# Substitutions in a minibinder against a Pseudoalteromonas MazG protein

The target was the NTP pyrophosphohydrolase MazG putative catalytic core domain-containing protein from Pseudoalteromonas, possibly just one domain of it.

Target sequence: MGICKKTLFNSAIEKWGVKTQASMAMGECGELTAELNKLFIQERMGHRDNVIEEIADVAIMSEQIIHMLGAEDELEKVKLKKLERLSGIINDTIYHPHKEVHHDEI

Starting binder: SIRELLERTDDNEVLRIAAAQAMGIVANDEPGDEEIEAVLERLKNAGPEFEQLYDHLLRKYRKRQ

The two are predicted to dock like this:
Amino acid sequence: MGICKKTLFNSAIEKWGVKTQASMAMGECGELTAELNKLFIQERMGHRDNVIEEIADVAIMSEQIIHMLGAEDELEKVKLKKLERLSGIINDTIYHPHKEVHHDEI
Amino acid sequence: SIRELLERTDDNEVLRIAAAQAMGIVANDEPGDEEIEAVLERLKNAGPEFEQLYDHLLRKYRKRQ
Repeated sequence: MGICKKTLFNSAIEKWGVKTQASMAMGECGELTAELNKLFIQERMGHRDNVIEEIADVAIMSEQIIHMLGAEDELEKVKLKKLERLSGIINDTIYHPHKEVHHDEI
Repeated sequence: SIRELLERTDDNEVLRIAAAQAMGIVANDEPGDEEIEAVLERLKNAGPEFEQLYDHLLRKYRKRQ
């Protein structure tokens, strides 16, 4: 049985407001950061499920933020551009001059 | 710091930032139980728009205990 994410996101925004949902997203990013450090950098046992939980939280909040911006189509275009750049970097097809300005295309 | 942020009375934007920082402090197992509890008390009394932040931070904090 399907959950309509747009309806749920609209309800959350009505109930708690854009600023509060943005701050929730900020906190969830911090929680994911902590769990990534524990699992992958510190190599602690037992944090795999925590990472998955925080990724789910961040993914859902990211969808909610894009919904608030009305930018779902633009997001997909930006994601494709970033994946193409990543592929080029991996395959050594993009030049990165030593003194180029550090404004990122991301 | 959370304590400096909370000294600003009834500013909802300050409370939102403090809550986000508190979530990070709890997740990183940092000391600061008194500060986290102060944030929780402020969230509890801040009105319905803070219900989700309160429930979330409380759940994470209790899990750490």

Every structure and outcome here was predicted, and none was measured.

## Glutamate 49 to arginine, leucine 53 to isoleucine

Once these substitutions were made, the binder was predicted to grip the target more loosely than the parent sequence, here the starting binder. Both sat in its fourth helix, where Glu49 had rested against target Trp16 and Leu53 against target Thr20 and Met24. The variant could not be placed reliably. Reversing a charge may have hurt, as may isoleucine's branch near the backbone, which suits helices less well.

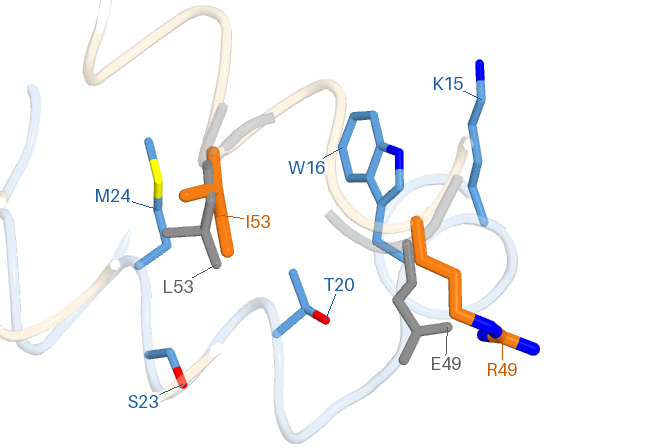
Glutamate 49 to arginine and leucine 53 to isoleucine near target Trp16, Thr20 and Met24, with old side chains gray, new ones orange and target residues blue. Only one of the repeated predictions is pictured each time, with dashes for its possible hydrogen bonds; the discussion ignores those that don't recur across predictions.

## Alanine 27 to glycine, lysine 60 to tyrosine

With this pair, predicted binding weakened sharply. Ala27, in the binder's second helix, had lain against target Glu31 and made a backbone hydrogen bond to target Lys38. Lys60, in the fourth helix, had formed salt bridges with target Glu31 and Glu54. The new arrangement was uncertain, but glycine tends to loosen helices, and tyrosine has no positive charge to offer two glutamates.

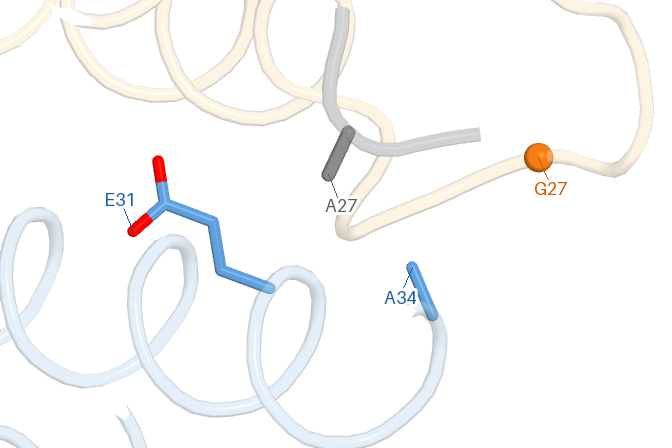
Alanine 27 to glycine near target Glu31 and Ala34, overlaid on the parent's pose.

## Alanine 27 to leucine, lysine 63 to isoleucine

With these in place, the binder appeared in the prediction to underperform the parent sequence. No dependable binding geometry emerged. Leucine may have been too bulky where Ala27 had approached target Glu31 and Lys38. Binder Lys63 had only grazed target Asn50 and Glu53, though losing its charge could also have mattered.

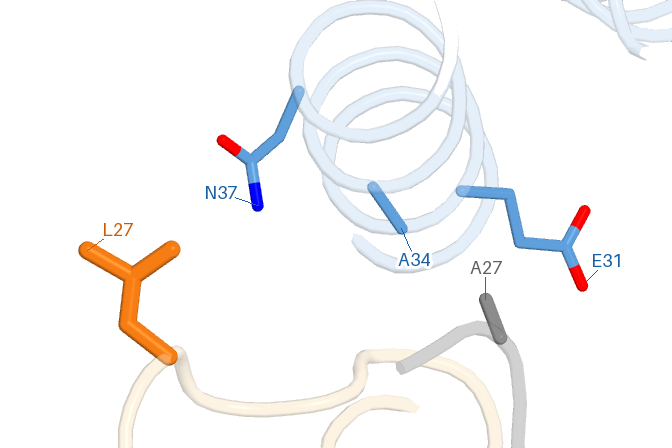
Alanine 27 to leucine near target Glu31, Ala34 and Asn37, superimposed on the parent's pose.

## Glutamate 13 to proline, glutamine 52 to tryptophan

These substitutions likely made a poorer binder than the parent sequence, according to the prediction. Binder Glu13 had formed a salt bridge with target Lys19, which proline cannot do. Binder Gln52 had nestled against target Trp16 and Met24 while hydrogen bonding to Gln21, a setting that tryptophan might overcrowd. The variant's own contacts were unresolved.

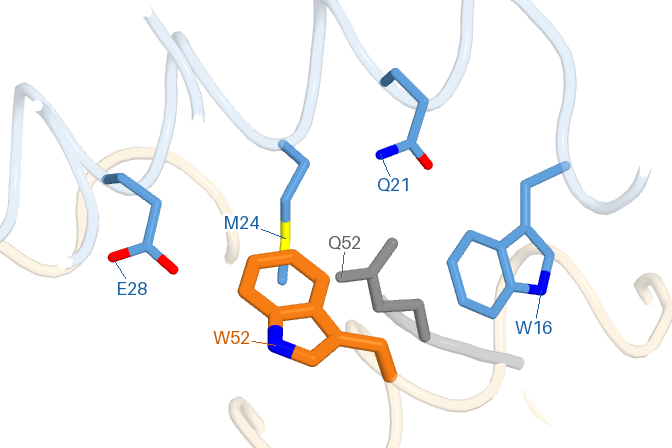
Glutamine 52 to tryptophan among target Trp16, Gln21, Met24 and Glu28, overlaid on the parent's pose.

## Glutamate 49 to isoleucine, lysine 60 to asparagine

My read of this prediction was a probable loss in affinity. Isoleucine offered a greasy surface where binder Glu49 had met target Trp16, but the complex did not settle into a trustworthy arrangement. Asparagine, short and neutral, could not replace the salt bridges from binder Lys60 to target Glu31 and Glu54, which may explain some of the loss.

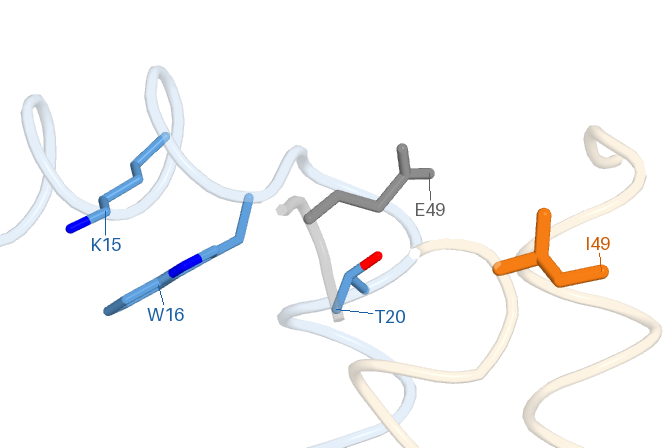
Glutamate 49 to isoleucine near target Lys15, Trp16 and Thr20, shown on the parent's pose.

## Methionine 23 to phenylalanine, proline 48 to aspartate

Under these substitutions, computed affinity for the target went down. Binder Met23 had stretched from the second helix across target Gly27, Glu28 and Glu31, while binder Pro48 only brushed target Trp16. The variant's placement was doubtful. A rigid ring may follow that surface less well than flexible methionine, though the added charge at 48 could have contributed.

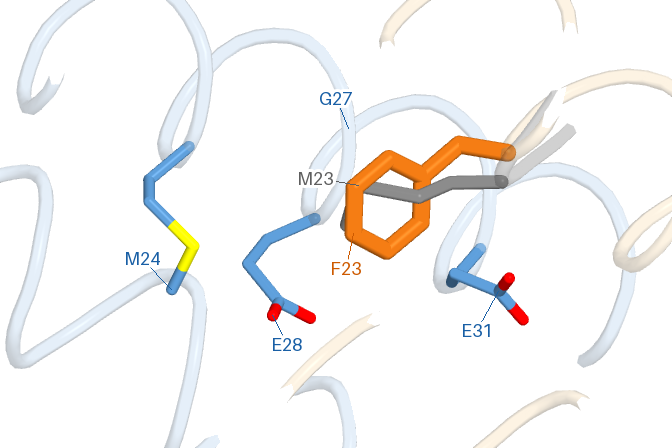
Methionine 23 to phenylalanine near target Met24, Gly27, Glu28 and Glu31.

## Glutamate 13 to aspartate, arginine 16 to tyrosine

Once these were made, the binder was expected to grip the target more tightly than the parent sequence. In its second helix, the shorter Asp13 kept the salt bridge to target Lys19. Arg16 had leaned on target Lys19 and Ser23 and hydrogen bonded to Thr20. Tyr16 lay against all three, trading that hydrogen bond for one with Ser23 involving the backbone. A broad, neutral ring plausibly suited a lysine neighbour better than another positive charge.

Elsewhere, binder Glu49 gained a backbone hydrogen bond with target Thr20, binder Glu51 a hydrogen bond to target Trp16, and binder Gln52 contact with target Thr20. Binder Met23 lost touch with target Glu28 and Glu31. Both substitutions were carried forward into the new parent sequence.

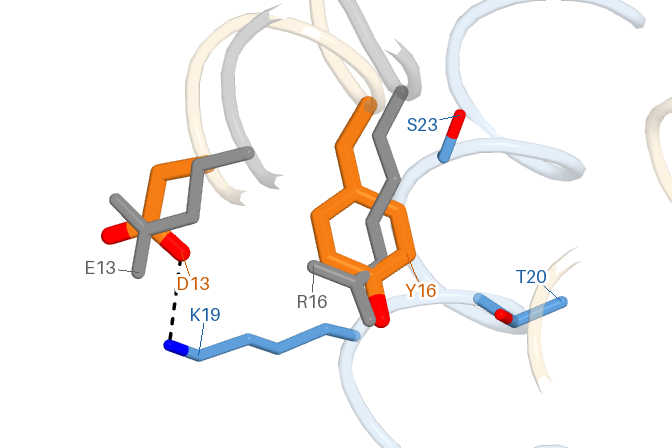
Arginine 16 to tyrosine and glutamate 13 to aspartate beside target Lys19, Thr20 and Ser23.

## Proline 48 to methionine, lysine 60 to arginine

With this pair, modelled binding weakened greatly, and the binder's position became uncertain. Arginine preserved the charge with which binder Lys60 had bridged target Glu31 and Glu54, so charge alone could not explain the result. Its broader tip may have fitted poorly, or replacing Pro48, which hardly met the target, may have disturbed the start of the binder's fourth helix.

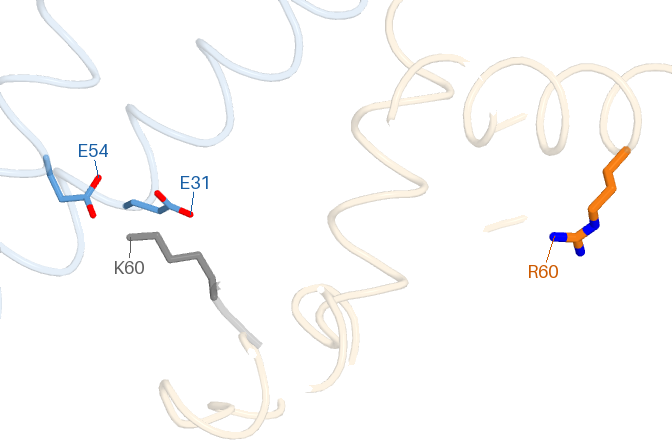
Lysine 60 to arginine beside target Glu31 and Glu54, overlaid on the parent's pose.

## Methionine 23 to tryptophan, glutamate 49 to phenylalanine

With these in place, the binder appeared to fall far short of the parent sequence in predicted affinity. Binder Met23 had covered target Gly27, and binder Glu49 had touched target Trp16 and made a backbone hydrogen bond with Thr20. No convincing complex emerged. Either ring may have been too large where the two proteins came close.

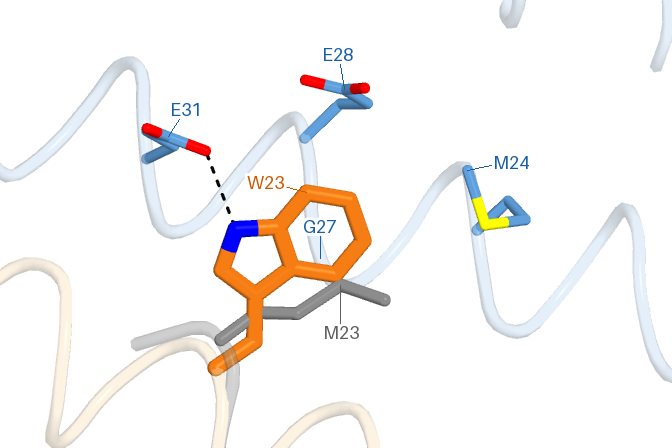
Methionine 23 to tryptophan near target Met24, Gly27, Glu28 and Glu31.

## Proline 48 to tryptophan, lysine 60 to asparagine

This variant was likely a much poorer binder than the parent sequence, going by the prediction, and its contacts could not be trusted. Asparagine again removed the charge facing target Glu31 and Glu54, while tryptophan added bulk where binder Pro48 had skimmed target Trp16. Every replacement of Lys60 so far had accompanied a loss, though always alongside another substitution.

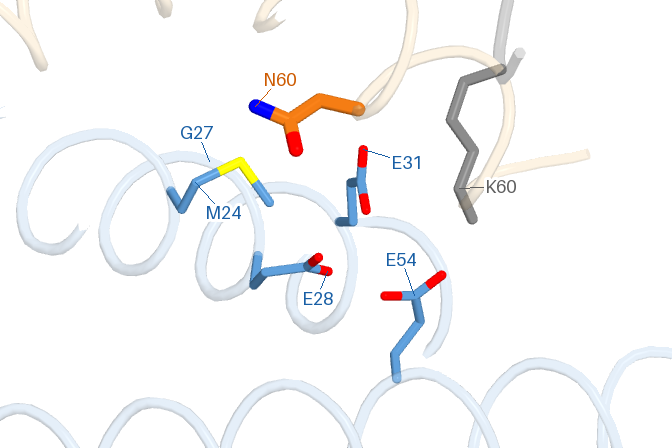
Lysine 60 to asparagine near target Glu28, Glu31 and Glu54, superimposed on the parent's pose.

## Alanine 20 to serine, methionine 23 to phenylalanine

Here I read the prediction as a probable large loss in affinity. These second-helix neighbours had met adjacent target residues, with Ala20 on Met26 and Met23 on Gly27. The variant found no reliable placement. Serine put a polar hydroxyl into a nonpolar contact, and phenylalanine may again have fitted badly.

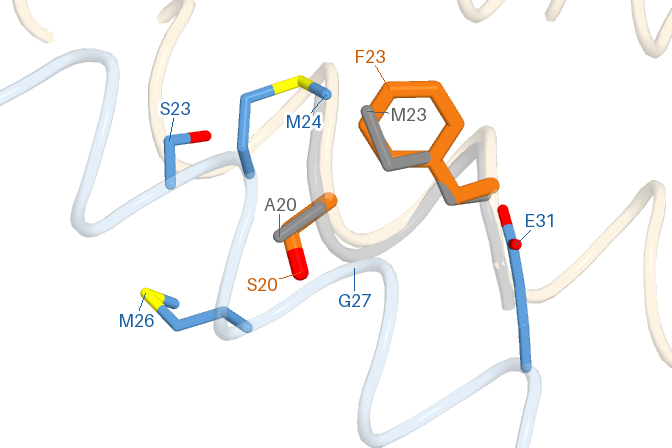
Methionine 23 to phenylalanine and alanine 20 to serine near target Ser23, Met26 and Gly27.

## Alanine 20 to proline, leucine 43 to methionine

Under these substitutions, predicted affinity went up substantially. Binder Pro20 rested on target Met26, as alanine had. Position 43, in the binder's third helix, made no lasting target contact as either leucine or methionine.

The contacts therefore did not explain the gain. Proline usually strains a helix, but its compact nonpolar ring may have suited Met26, or Met43 may have improved the binder's internal fit. Both were carried forward into the parent sequence.

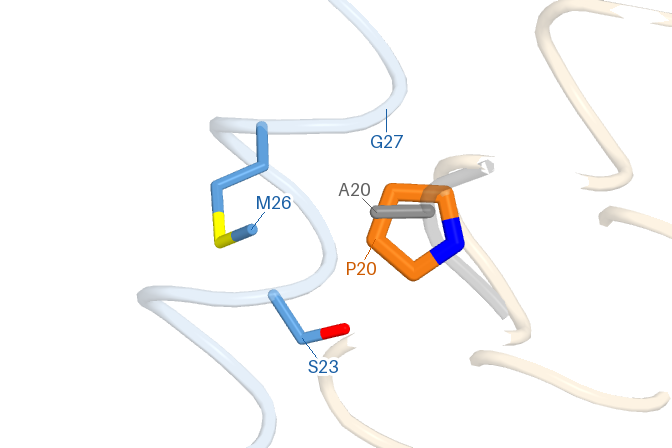
Alanine 20 to proline beside target Ser23, Met26 and Gly27.

## Alanine 27 to leucine, aspartate 29 to asparagine

Once these were made, the binder was predicted to hold the target far more loosely than the parent sequence. Both residues had engaged target Lys38, Ala27 through a backbone hydrogen bond and Asp29 through a salt bridge from the following loop. The new geometry was unclear, but asparagine removed the attracting charge and leucine may have crowded target Glu31.

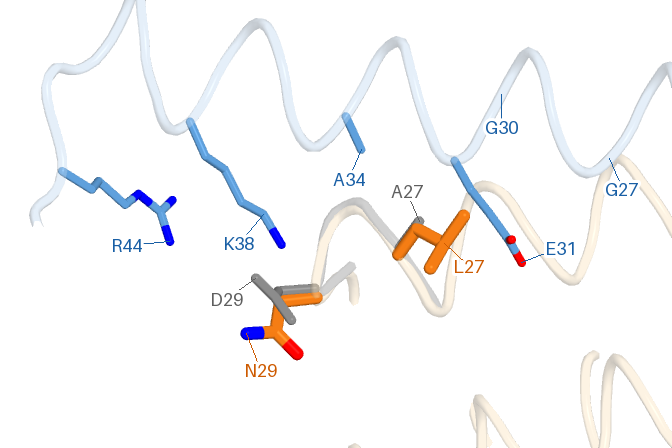
Alanine 27 to leucine and aspartate 29 to asparagine near target Glu31, Ala34, Lys38 and Arg44, overlaid on the parent's pose.

## Glutamate 49 to histidine, leucine 53 to asparagine

With this pair, computed binding weakened dramatically. Binder Leu53 had filled the space against target Thr20, Ser23 and Met24, and polar asparagine was probably a poor replacement for that hydrophobic bulk. Histidine may also have disturbed the backbone hydrogen bond between binder Glu49 and target Thr20, although the variant's structure was too uncertain to tell.

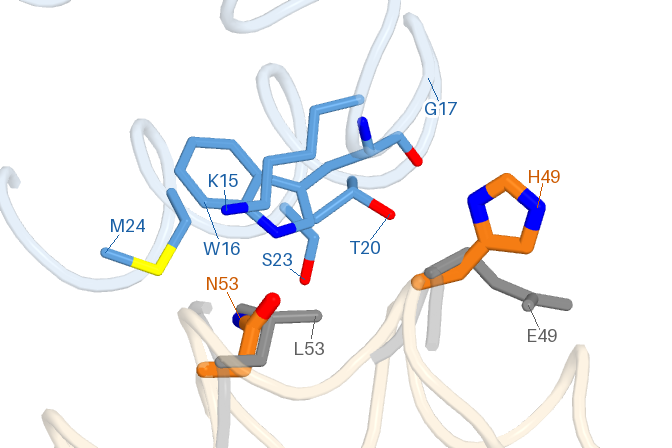
Leucine 53 to asparagine and glutamate 49 to histidine near target Trp16, Thr20, Ser23 and Met24.

## Tyrosine 16 to arginine, asparagine 28 to serine

With these in place, the modelled binder appeared to underperform the parent sequence. The restored Arg16 kept tyrosine's contacts with target Lys19 and Ser23, but hydrogen bonded to Thr20 instead of lying against it. Binder position 28 only grazed target Ala34, before and after.

Binder Glu49 and Gln52 both lost their links to target Thr20, while binder Pro20 picked up target Ser23 and binder Met23 regained target Glu31. The Thr20 links had arrived with tyrosine and now left with it, suggesting that the ring helped seat the fourth helix.

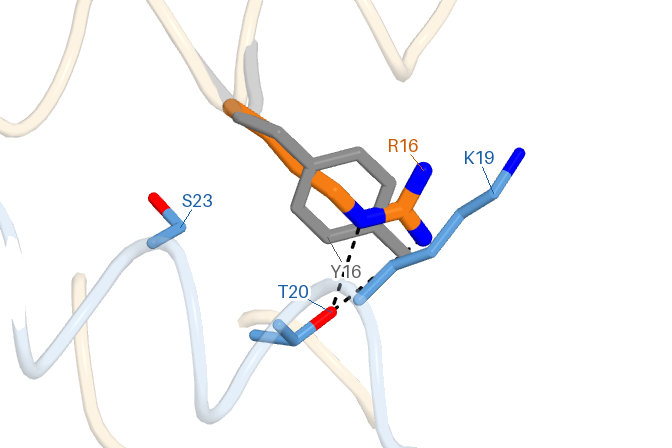
Tyrosine 16 to arginine beside target Lys19, Thr20 and Ser23.

## Glutamine 52 to asparagine, leucine 53 to lysine

The prediction made this likely a far poorer binder than the parent sequence, with no well-defined complex. Binder Gln52 had touched target Trp16, Thr20 and Met24 and hydrogen bonded to Gln21, a reach the shorter asparagine may have lacked. Lysine probably pushed a charge into the uncharged patch around target Met24 that Leu53 had covered.

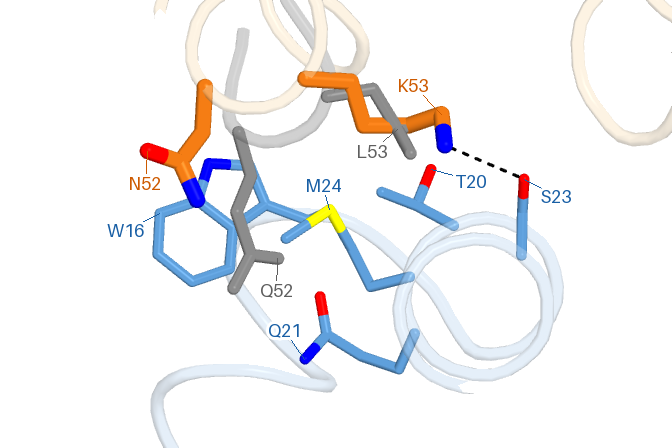
Leucine 53 to lysine and glutamine 52 to asparagine near target Trp16, Thr20, Gln21 and Met24.

## Proline 20 to aspartate, glutamate 51 to lysine

My read on this pair was a probable steep loss in predicted affinity. Aspartate brought a charge to the spot where binder Pro20 had met nonpolar target Met26. Lysine could not accept a hydrogen bond as binder Glu51 may have done from target Trp16, and it risked repelling nearby target Lys15. The variant's placement remained unresolved.

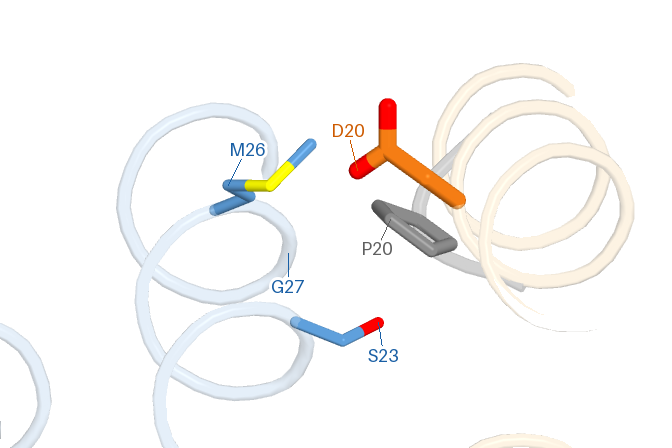
Proline 20 to aspartate near target Ser23, Met26 and Gly27.

## Leucine 15 to alanine, tyrosine 16 to methionine

Under these substitutions, expected affinity went down a long way, and no dependable arrangement emerged. Methionine lacked the flat ring that binder Tyr16 had spread over target Lys19, Thr20 and Ser23. Binder Leu15 had scarcely reached target Ser23, but shrinking it may have weakened the binder's own fold.

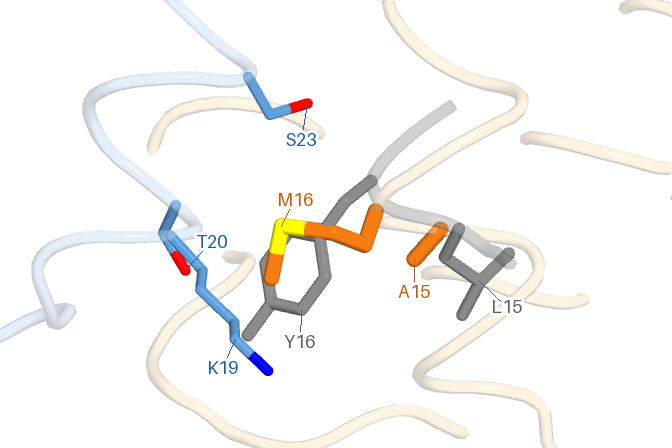
Tyrosine 16 to methionine and leucine 15 to alanine near target Lys19, Thr20 and Ser23.

## The final design and what this target wants

The best design carried glutamate 13 to aspartate, arginine 16 to tyrosine, alanine 20 to proline and leucine 43 to methionine. It was predicted to bind far better than the starting binder, with a confidently modelled interface.

Final binder: SIRELLERTDDNDVLYIAAPQAMGIVANDEPGDEEIEAVLERMKNAGPEFEQLYDHLLRKYRKRQ

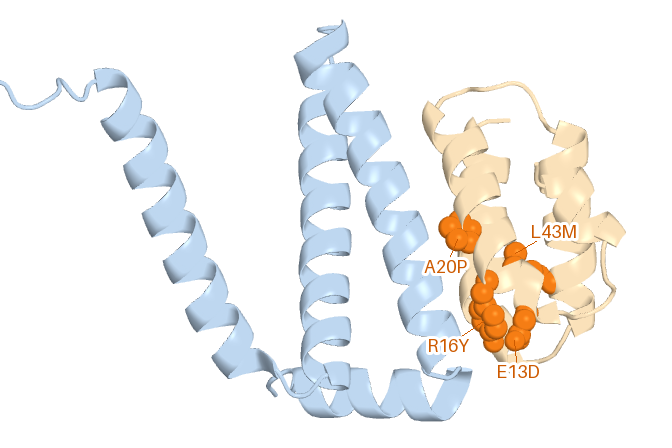
The final complex, with the target pale blue, the binder pale orange and side chains that differ from the start as orange spheres.

Substitutions always came in pairs, so individual preferences are inferences. Along the binder's second helix, the predictions favored an acid at 13 for target Lys19 and tyrosine at 16 over target Lys19, Thr20 and Ser23. They also favored a compact nonpolar residue at 20 against target Met26 (proline, together with Met43, did best), flexible methionine at 23 over target Gly27, and alanine at 27 beside target Glu31. Binder Asp29 supplied a negative charge for target Lys38.

On the fourth helix, they favored keeping Glu49, Glu51 and Gln52 for their hydrogen bonds with target Thr20, Trp16 and Gln21 respectively, hydrophobic Leu53 against target Met24, and Lys60 between target Glu31 and Glu54. Binder His56 met target Met24 and Glu31 but was never varied.

The predictions argued against polar residues at binder positions 20 and 53, aromatic rings at 23, glycine or leucine at 27, and replacing Pro48, Glu49 or Lys60, even when the charge at 60 was preserved.